# Side-chain swaps in a minibinder against nicotinamide-nucleotide adenylyltransferase

The target, nicotinamide-nucleotide adenylyltransferase from Methanobrevibacter: MNKVRGILIGRMQPVHNGHMQIIDKILDEVDEIIIGIGSAQLSHEIKDPFTAGERILMMSQALAERDVDPSRYYIIPMQDINFNAIWVAHVKMITPPFSIVYSGNPLVKQLFSEEGFEVRQPPLYDRLHLSGTEVRKRILNDDNWQELVPDATVKILNEINGVNRLKNLSVKEISDI

The starting binder, 66 residues long: FRLTKEQVRRLFANPAFRQAMQEYMRQNGITGEDIRDLYRDFKRMYGPDGDDDDFLAYLFDKLFDD

The predicted pose of the binder on its target:
Amino acid sequence: MNKVRGILIGRMQPVHNGHMQIIDKILDEVDEIIIGIGSAQLSHEIKDPFTAGERILMMSQALAERDVDPSRYYIIPMQDINFNAIWVAHVKMITPPFSIVYSGNPLVKQLFSEEGFEVRQPPLYDRLHLSGTEVRKRILNDDNWQELVPDATVKILNEINGVNRLKNLSVKEISDI
Amino acid sequence: FRLTKEQVRRLFANPAFRQAMQEYMRQNGITGEDIRDLYRDFKRMYGPDGDDDDFLAYLFDKLFDD
Repeated sequence: MNKVRGILIGRMQPVHNGHMQIIDKILDEVDEIIIGIGSAQLSHEIKDPFTAGERILMMSQALAERDVDPSRYYIIPMQDINFNAIWVAHVKMITPPFSIVYSGNPLVKQLFSEEGFEVRQPPLYDRLHLSGTEVRKRILNDDNWQELVPDATVKILNEINGVNRLKNLSVKEISDI
Repeated sequence: FRLTKEQVRRLFANPAFRQAMQEYMRQNGITGEDIRDLYRDFKRMYGPDGDDDDFLAYLFDKLFDD
């Protein structure tokens, strides 16, 4: 019996509750989900503070908190490819076969549609208030970022001193030294 | 999916992309007022150092590259 697999690609900077809600809905429609950790080569930058390994850990622990069966997902880091025309081929090379792509990003949708994939809009969630950009903004402002993310993300950020990392990346001149 | 400021500027200048963005906004209930609110947040965070291309990059990251 052939498994129906969907793919969701996101930067996960960091993993937040919006990602987990989308994944739950996708698993209602497919047998397995491929969770692509996008821009896996990037870390320690203001827009991309966390490594791919840190994001994989956040995701795996967040899935475990939700009792998601480990046999139903793959977590695969995916680097950017400078040539968009070959990016889809790269994704296909490093993943199990999939037939459904879940993306709201118009560029991602275009690239996969050109290769003949079915592309579905992920379930609508409060993108303006539940996004990696908002989480990072709240961290920098000492606002309640913890309410936007799984407990796993909070735990991992504490373990890696992730709040301090992001704050240091945002300062061109260190005024607190 | 990392893009440079120039790549983002070119993407937003593309009529096909702008059409896709409008459809995305409609599907997600994102209004022009929401975009203006994001711009105010952006200017509050980045001040005079943030130009229009920086805003487009911020907007792309906020809406699409999550």

The site on the target had a hydrophobic patch (Trp87, Pro106, Leu107, Leu111) and a polar region around Arg11, His16 and His19. It also took in a loop carrying Arg127, Leu128 and Ser131, which led into a helix bearing Thr133, Glu134 and Lys137. The binder met these surfaces with its helices and both chain ends.

All structures and binding outcomes here were computational estimates, and none was measured. Each mutant was compared with the parent sequence, meaning the best design up to that point.

## L63E and F64Y

Predicted affinity fell sharply, and the mutant could not be placed reliably on the target. In the parent sequence, Phe64 had rested against target Asn105 and Pro106, while Leu63 only grazed target Arg127 and Leu128. A charge in place of leucine may have disturbed the binder's own packing, or the added hydroxyl may have suited the proline surface poorly. Neither swap was kept.

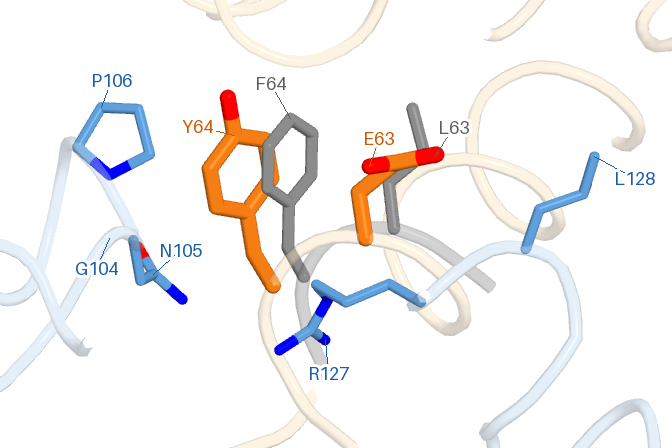
Binder swaps F64Y and L63E (old side chains gray, new ones orange) with target Asn105, Pro106, Arg127 and Leu128 (blue). Throughout, dashed lines are the polar contacts of just the one model drawn; the text goes by what most predictions agree on, which may be fewer bonds.

## L38K and F60I

This pair was computed to be highly unfavorable and was dropped, with no dependable binding geometry emerging. Binder Leu38 had only brushed target Leu128, as binder Phe60 had target Asn105. Such light contacts did not explain the loss; these hydrophobic residues may instead have held the binder's helices together.

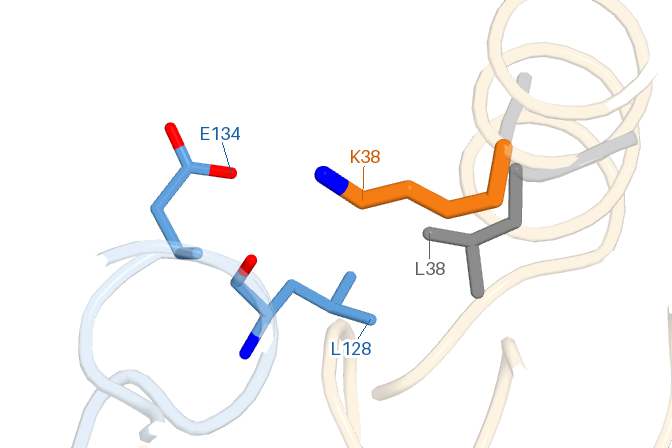
Binder swap L38K, overlaid on the parent's pose, with target Leu128 and Glu134.

## I30P and D41T

The modelled interface deteriorated severely, leaving the binder's position uncertain. Binder Ile30 had lain against target Leu128, and binder Asp41 had just reached target Lys137. Proline restricts the backbone and could have reshaped the binder's loop, while threonine removed a negative charge near a lysine. The parent sequence stood.

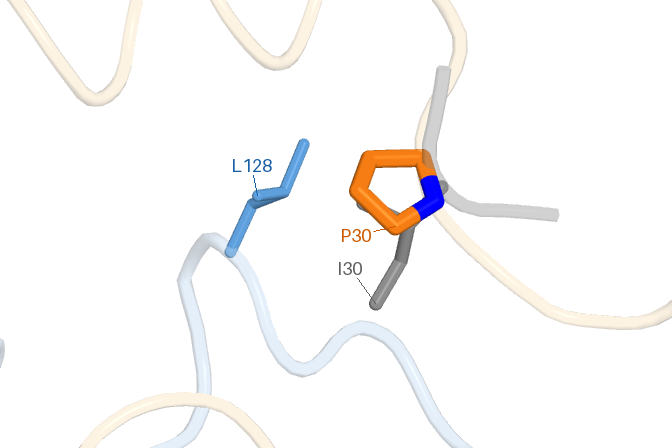
Binder swap I30P with target Leu128.

## F60R and D61A

A large fall in predicted affinity ruled out this mutant, which gave no trustworthy complex. Binder Asp61 had formed salt bridges with target Arg11 and Arg136 and a hydrogen bond with Thr133, none of which an alanine side chain can make. Arginine at binder position 60 also added positive charge near a basic surface, so either swap could have contributed.

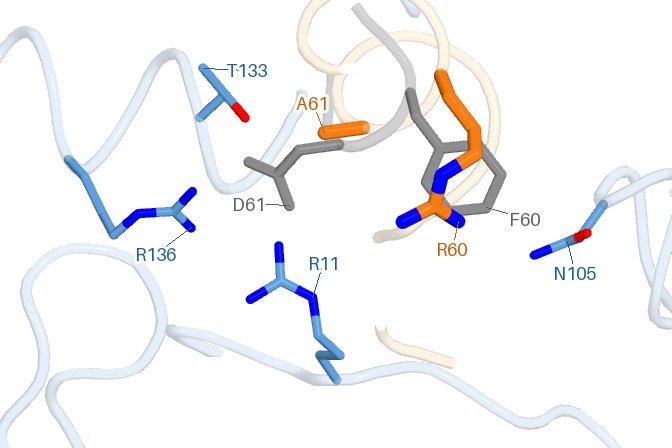
Binder swaps D61A and F60R with target Arg11, Asn105, Thr133 and Arg136.

## F1M and K62Y

Predicted affinity rose, and both swaps entered the parent sequence. Binder Phe1 had contacted target Asn84, Trp87 and Leu107. Methionine kept Trp87 and Leu107 and reached Leu111, although the backbone hydrogen bond to target Ser39 was lost. Its flexible chain may have fitted the hydrophobic patch better than a rigid ring.

Binder Tyr62 retained the lysine's packing against target Thr133 and exchanged hydrogen bonds to Leu128 and Ser131 for one from its backbone to Arg127. The gain could not be assigned to either swap alone.

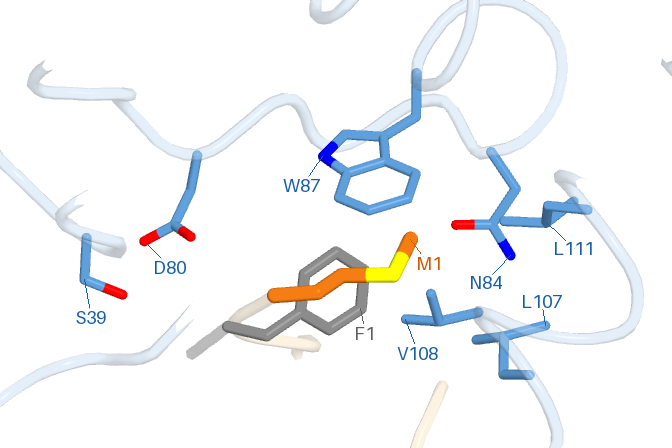
Binder swap F1M with target Ser39, Asn84, Trp87, Leu107 and Leu111.

## Y24F and F64L

The modelled interface improved, so this pair was carried forward. Without its hydroxyl, binder residue 24 lay against target Arg127 instead of hydrogen bonding to it, and binder Asn28 now supplied such a bond. Binder Leu64 stayed on target Asn105 and Pro106, gave up Gly104 and regained a backbone hydrogen bond to Asn105. The smaller side chains may have let the neighboring polar groups settle more comfortably.

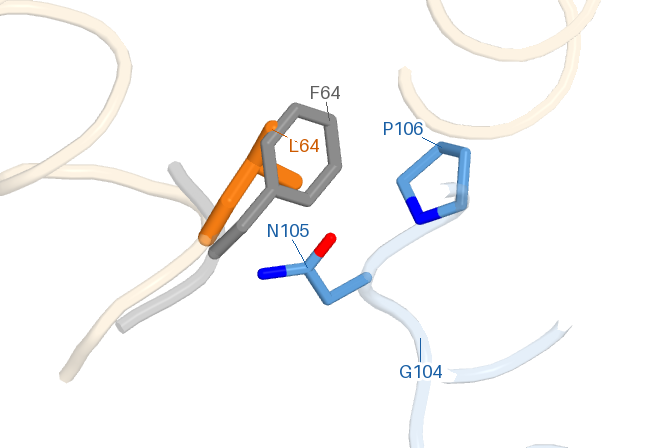
Binder swap F64L with target Gly104, Asn105 and Pro106.

## F42L and Y62H

These swaps were computed to be strongly unfavorable and were discarded. In the current parent sequence, Tyr62 spread across target Leu128, Ser131, Thr133 and Glu134 and hydrogen bonded to Glu134. The smaller histidine kept only the Thr133 contact and a hydrogen bond to the Leu128 backbone. Reduced coverage was a plausible cause, though binder Phe42, which had no consistent target contact, may have supported the fold.

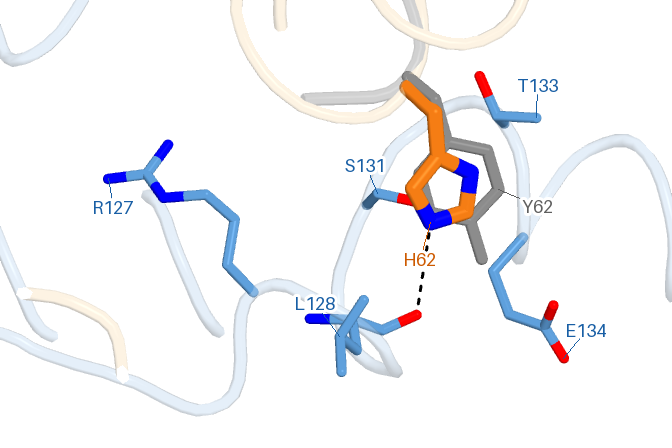
Binder swap Y62H with target Leu128, Ser131, Thr133 and Glu134.

## M1S and R2E

Predicted affinity dropped steeply, and no convincing bound arrangement was found. Serine was probably too small and polar to replace binder Met1 against target Trp87, Leu107 and Leu111. Binder Arg2 had formed a salt bridge with target Asp48, which glutamate would be expected to repel. Both swaps were rejected.

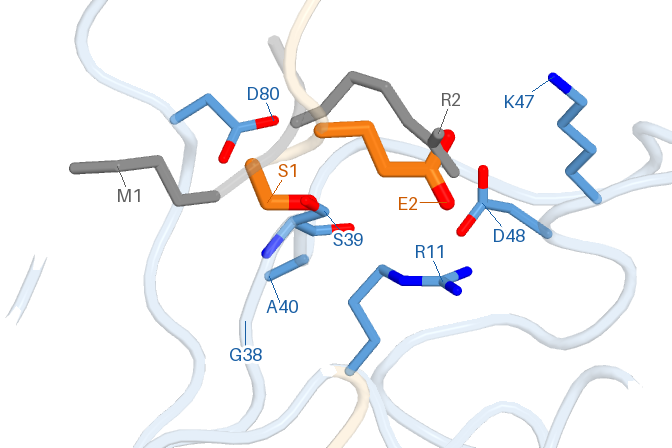
Binder swaps R2E and M1S, overlaid on the parent's pose, with target Ser39, Lys47, Asp48 and Asp80.

## L11V and Y62F

The modelled interface deteriorated, and the parent sequence was retained. Shortening binder Leu11 to valine nearly removed its contact with target Leu107. Binder Phe62 still covered target Leu128, Ser131 and Thr133, but lacked the tyrosine's hydrogen bonds and its contact with Glu134. This suggested a role for the hydroxyl, although the valine could also have accounted for the loss.

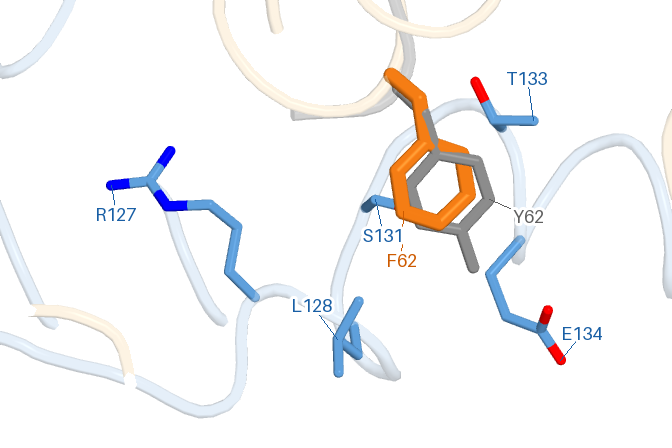
Binder swap Y62F with target Leu128, Ser131, Thr133 and Glu134.

## Y58T and D61L

This mutant fell far below the parent sequence in predicted affinity and was set aside. Binder Tyr58 had leaned on target Thr133, whereas threonine hydrogen bonded to target Lys47. That lysine had been the salt-bridge partner of binder Asp61 in this parent, and leucine there merely skimmed target Arg11. The new contacts apparently did not repay the loss of a ring and a charge pair.

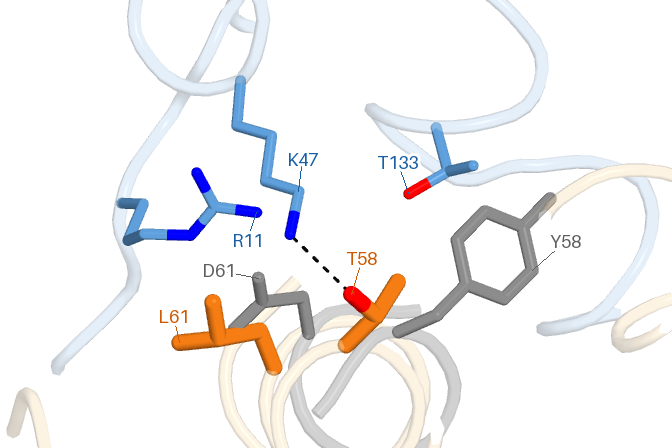
Binder swaps D61L and Y58T with target Arg11, Lys47 and Thr133.

## F17E and D66A

The pair was computed to be very unfavorable, gave no reliable complex and was not kept. Binder Phe17 had covered target Pro106, a nonpolar surface ill suited to glutamate. Binder Asp66 had hydrogen bonded to target Arg11, Met12, His16, His19 and Gly132. Several of those bonds used its backbone, but alanine removed the side-chain carboxylate that may have held the tail in position.

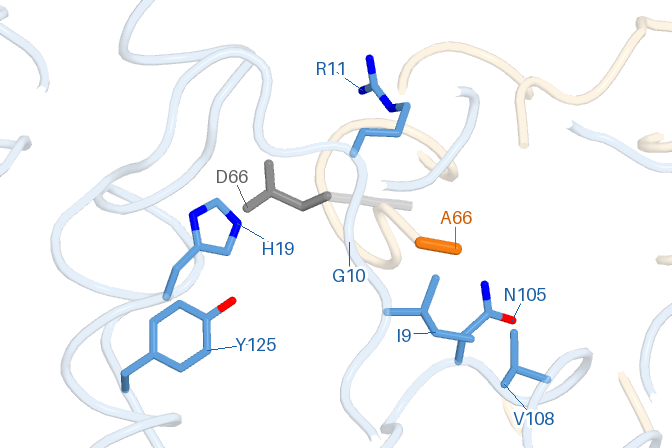
Binder swap D66A, overlaid on the parent's pose, with target Gly10, Arg11, His19 and Asn105.

## A20G and A57V

This mutant was computed to be favorable and became the parent sequence. Glycine at binder position 20 loosened the alanine's contact with target Pro106, and binder Val57 brushed target Lys47, where alanine had made no lasting contact. Elsewhere, binder Met1 gained a backbone hydrogen bond to target Ser39. The local contacts did not explain the gain; a small shift in the binder's seating was one possibility.

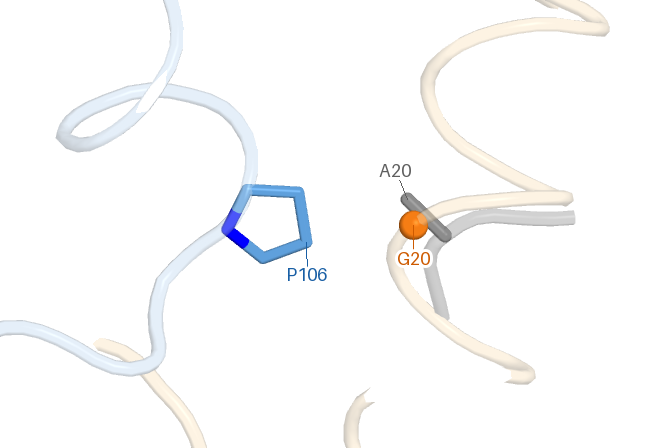
Binder swap A20G with target Pro106.

## F17Y and L63R

The modelled interface deteriorated so much that the binder had no well-defined placement, and the parent sequence stayed. Tyrosine added a polar group to the binder ring that lay on target Pro106. Binder Leu63 had bonded to target Arg127 through its backbone, and an arginine there could have repelled that residue. Because glutamate had also accompanied a large loss, a need for hydrophobicity at position 63 was the simpler inference.

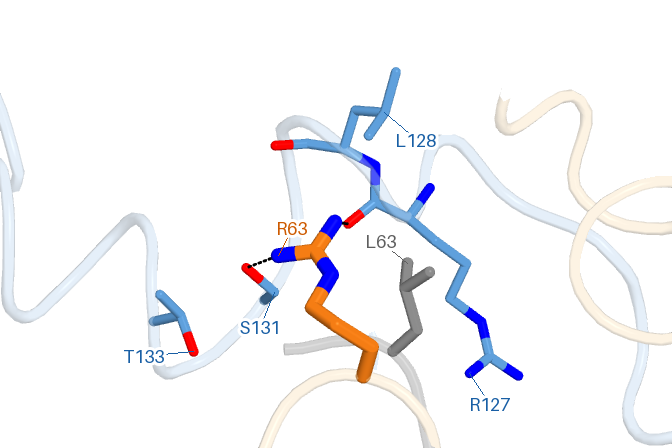
Binder swap L63R with target Arg127, Leu128, Ser131 and Thr133.

## Q27E and D49K

Predicted affinity was essentially unchanged, and the swaps were not adopted. Binder Glu27 sat against target Gln121 just as the similarly shaped glutamine had. Binder Lys49 reached target Ile177, whereas the aspartate had lacked a regular partner. Both positions seemed tolerant of altered charge, unless their effects cancelled.

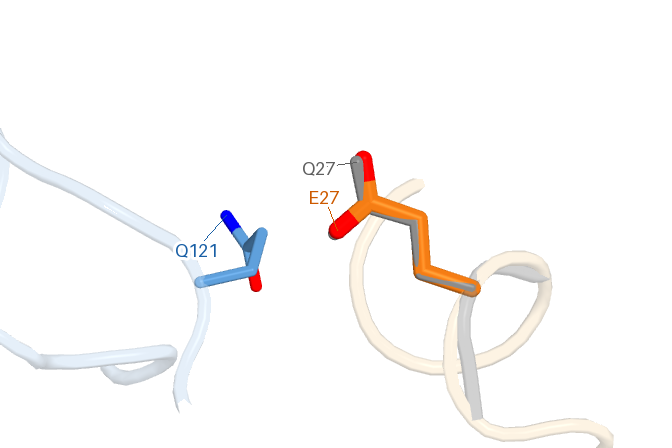
Binder swap Q27E with target Gln121.

## F24I and Y62V

Predicted affinity fell heavily, so neither swap was retained. Binder Ile24 touched target Gly104, Pro106 and Leu124 but left Arg127, and binder Asn28 lost its hold on that arginine too. Of the target surface that binder Tyr62 had covered, valine packed against only Thr133. Side chains branched near the backbone probably lacked the reach of the rings, and they also tend to suit helices less well.

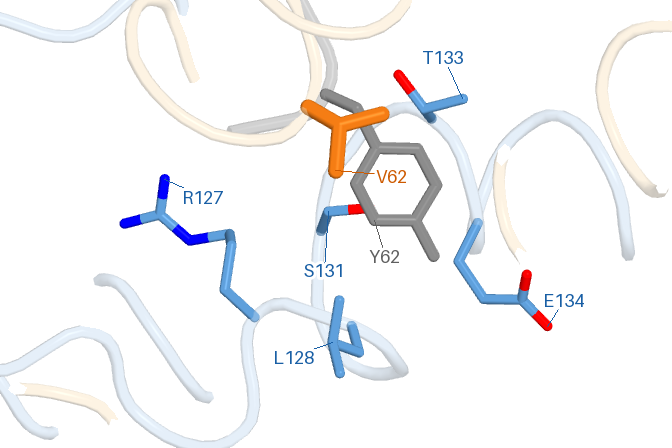
Binder swap Y62V with target Arg127, Leu128, Ser131, Thr133 and Glu134.

## F24Q and D61Q

The two glutamines were computed to be highly unfavorable and were dropped. Binder Gln24 stayed on target Gly104 and hydrogen bonded to Gln121 but, like isoleucine, gave up Arg127. Binder Gln61 lay against target Arg11, whereas Asp61 had made only glancing contacts in this parent. The missing ring offered one explanation, and the loss of negative charge near target Arg11 and Lys47 another.

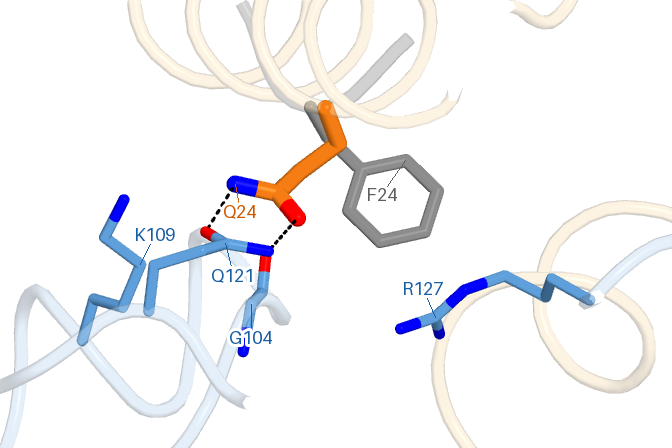
Binder swap F24Q with target Gly104, Lys109, Gln121 and Arg127.

## D41N and D49L

The modelled interface deteriorated greatly, leaving the parent sequence in place. Binder Asp41 had formed a salt bridge with target Lys137, despite lying near the like-charged Glu134. Neutral asparagine scarcely reached the lysine. Binder Leu49 contacted target Ile177, as lysine had without apparent harm. That pointed toward the broken salt bridge, although a hydrophobic residue in the binder's loop may have carried its own cost.

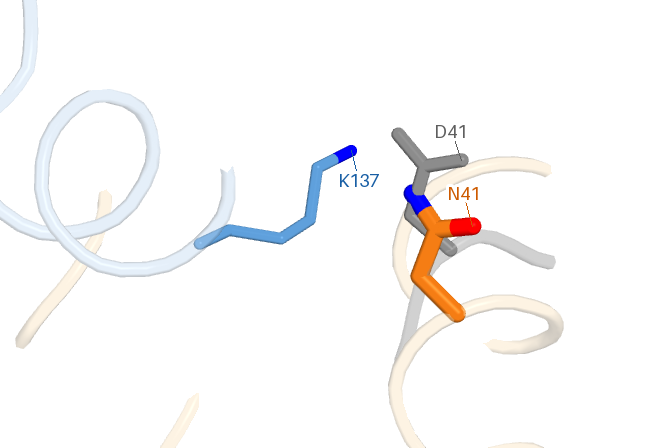
Binder swap D41N with target Lys137.

## R2T and D41F

Predicted affinity fell, and the mutant was passed over. Binder Thr2 hydrogen bonded to target Ser39 and Asp80 and stayed against Leu42. It escaped the arginine's closeness to the positive target residues Arg11 and Lys47, but lost the salt bridge to Asp48. Binder Phe41 replaced the salt bridge to target Lys137 with packing. The charge pairs were perhaps worth more than the contacts that replaced them.

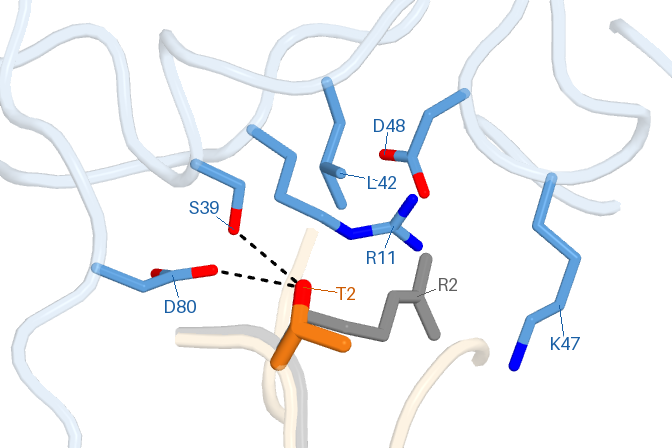
Binder swap R2T with target Arg11, Ser39, Leu42, Lys47, Asp48 and Asp80.

## The design carrying F1M, A20G, Y24F, A57V, K62Y and F64L

The best design overall had this sequence: MRLTKEQVRRLFANPAFRQGMQEFMRQNGITGEDIRDLYRDFKRMYGPDGDDDDFLVYLFDYLLDD

Its predicted affinity was far above that of the starting binder, and its interface was modelled with confidence. The swaps had arrived in pairs, so their individual contributions remained inferences.

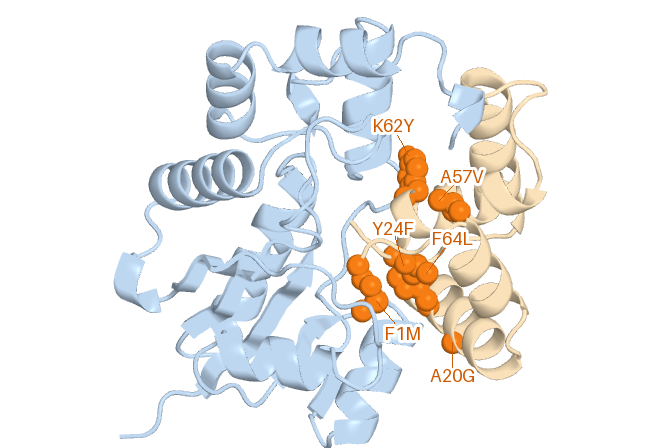
The final complex, with the target pale blue, the binder pale orange and the side chains that differ from the start as orange spheres.

## What the predictions favored against this target

At the target's hydrophobic patch, the predictions favored nonpolar binder side chains: Met1 on Trp87 and Leu107, Leu11 on Leu107, and Phe17 and Leu64 on Pro106. Aromatic rings were preferred at binder positions 24 and 62, with phenylalanine against target Gly104 and Arg127, and tyrosine providing both coverage and hydrogen bonding along the target stretch from Leu128 to Glu134.

The polar surfaces were best matched by complementary partners. Binder Arg2 paired with target Asp48, binder Asp41 with target Lys137, and binder Asn28 with target Arg127. The binder's acidic tail, Asp65 and Asp66, engaged the region around target Arg11, His16 and His19. Binder Asp61 also seemed worth keeping despite its shifting contacts, since every mutant that replaced it fared much worse.

The predictions argued against neutralizing or reversing the charges at binder positions 2, 41, 61 and 66, shrinking the rings at 24, 58 and 62, and putting polar groups on the hydrophobic patch. They also suggested caution with binder Leu38, Phe42, Phe60 and Leu63, whose hydrophobic side chains did little at the interface but may have supported the fold that presented it.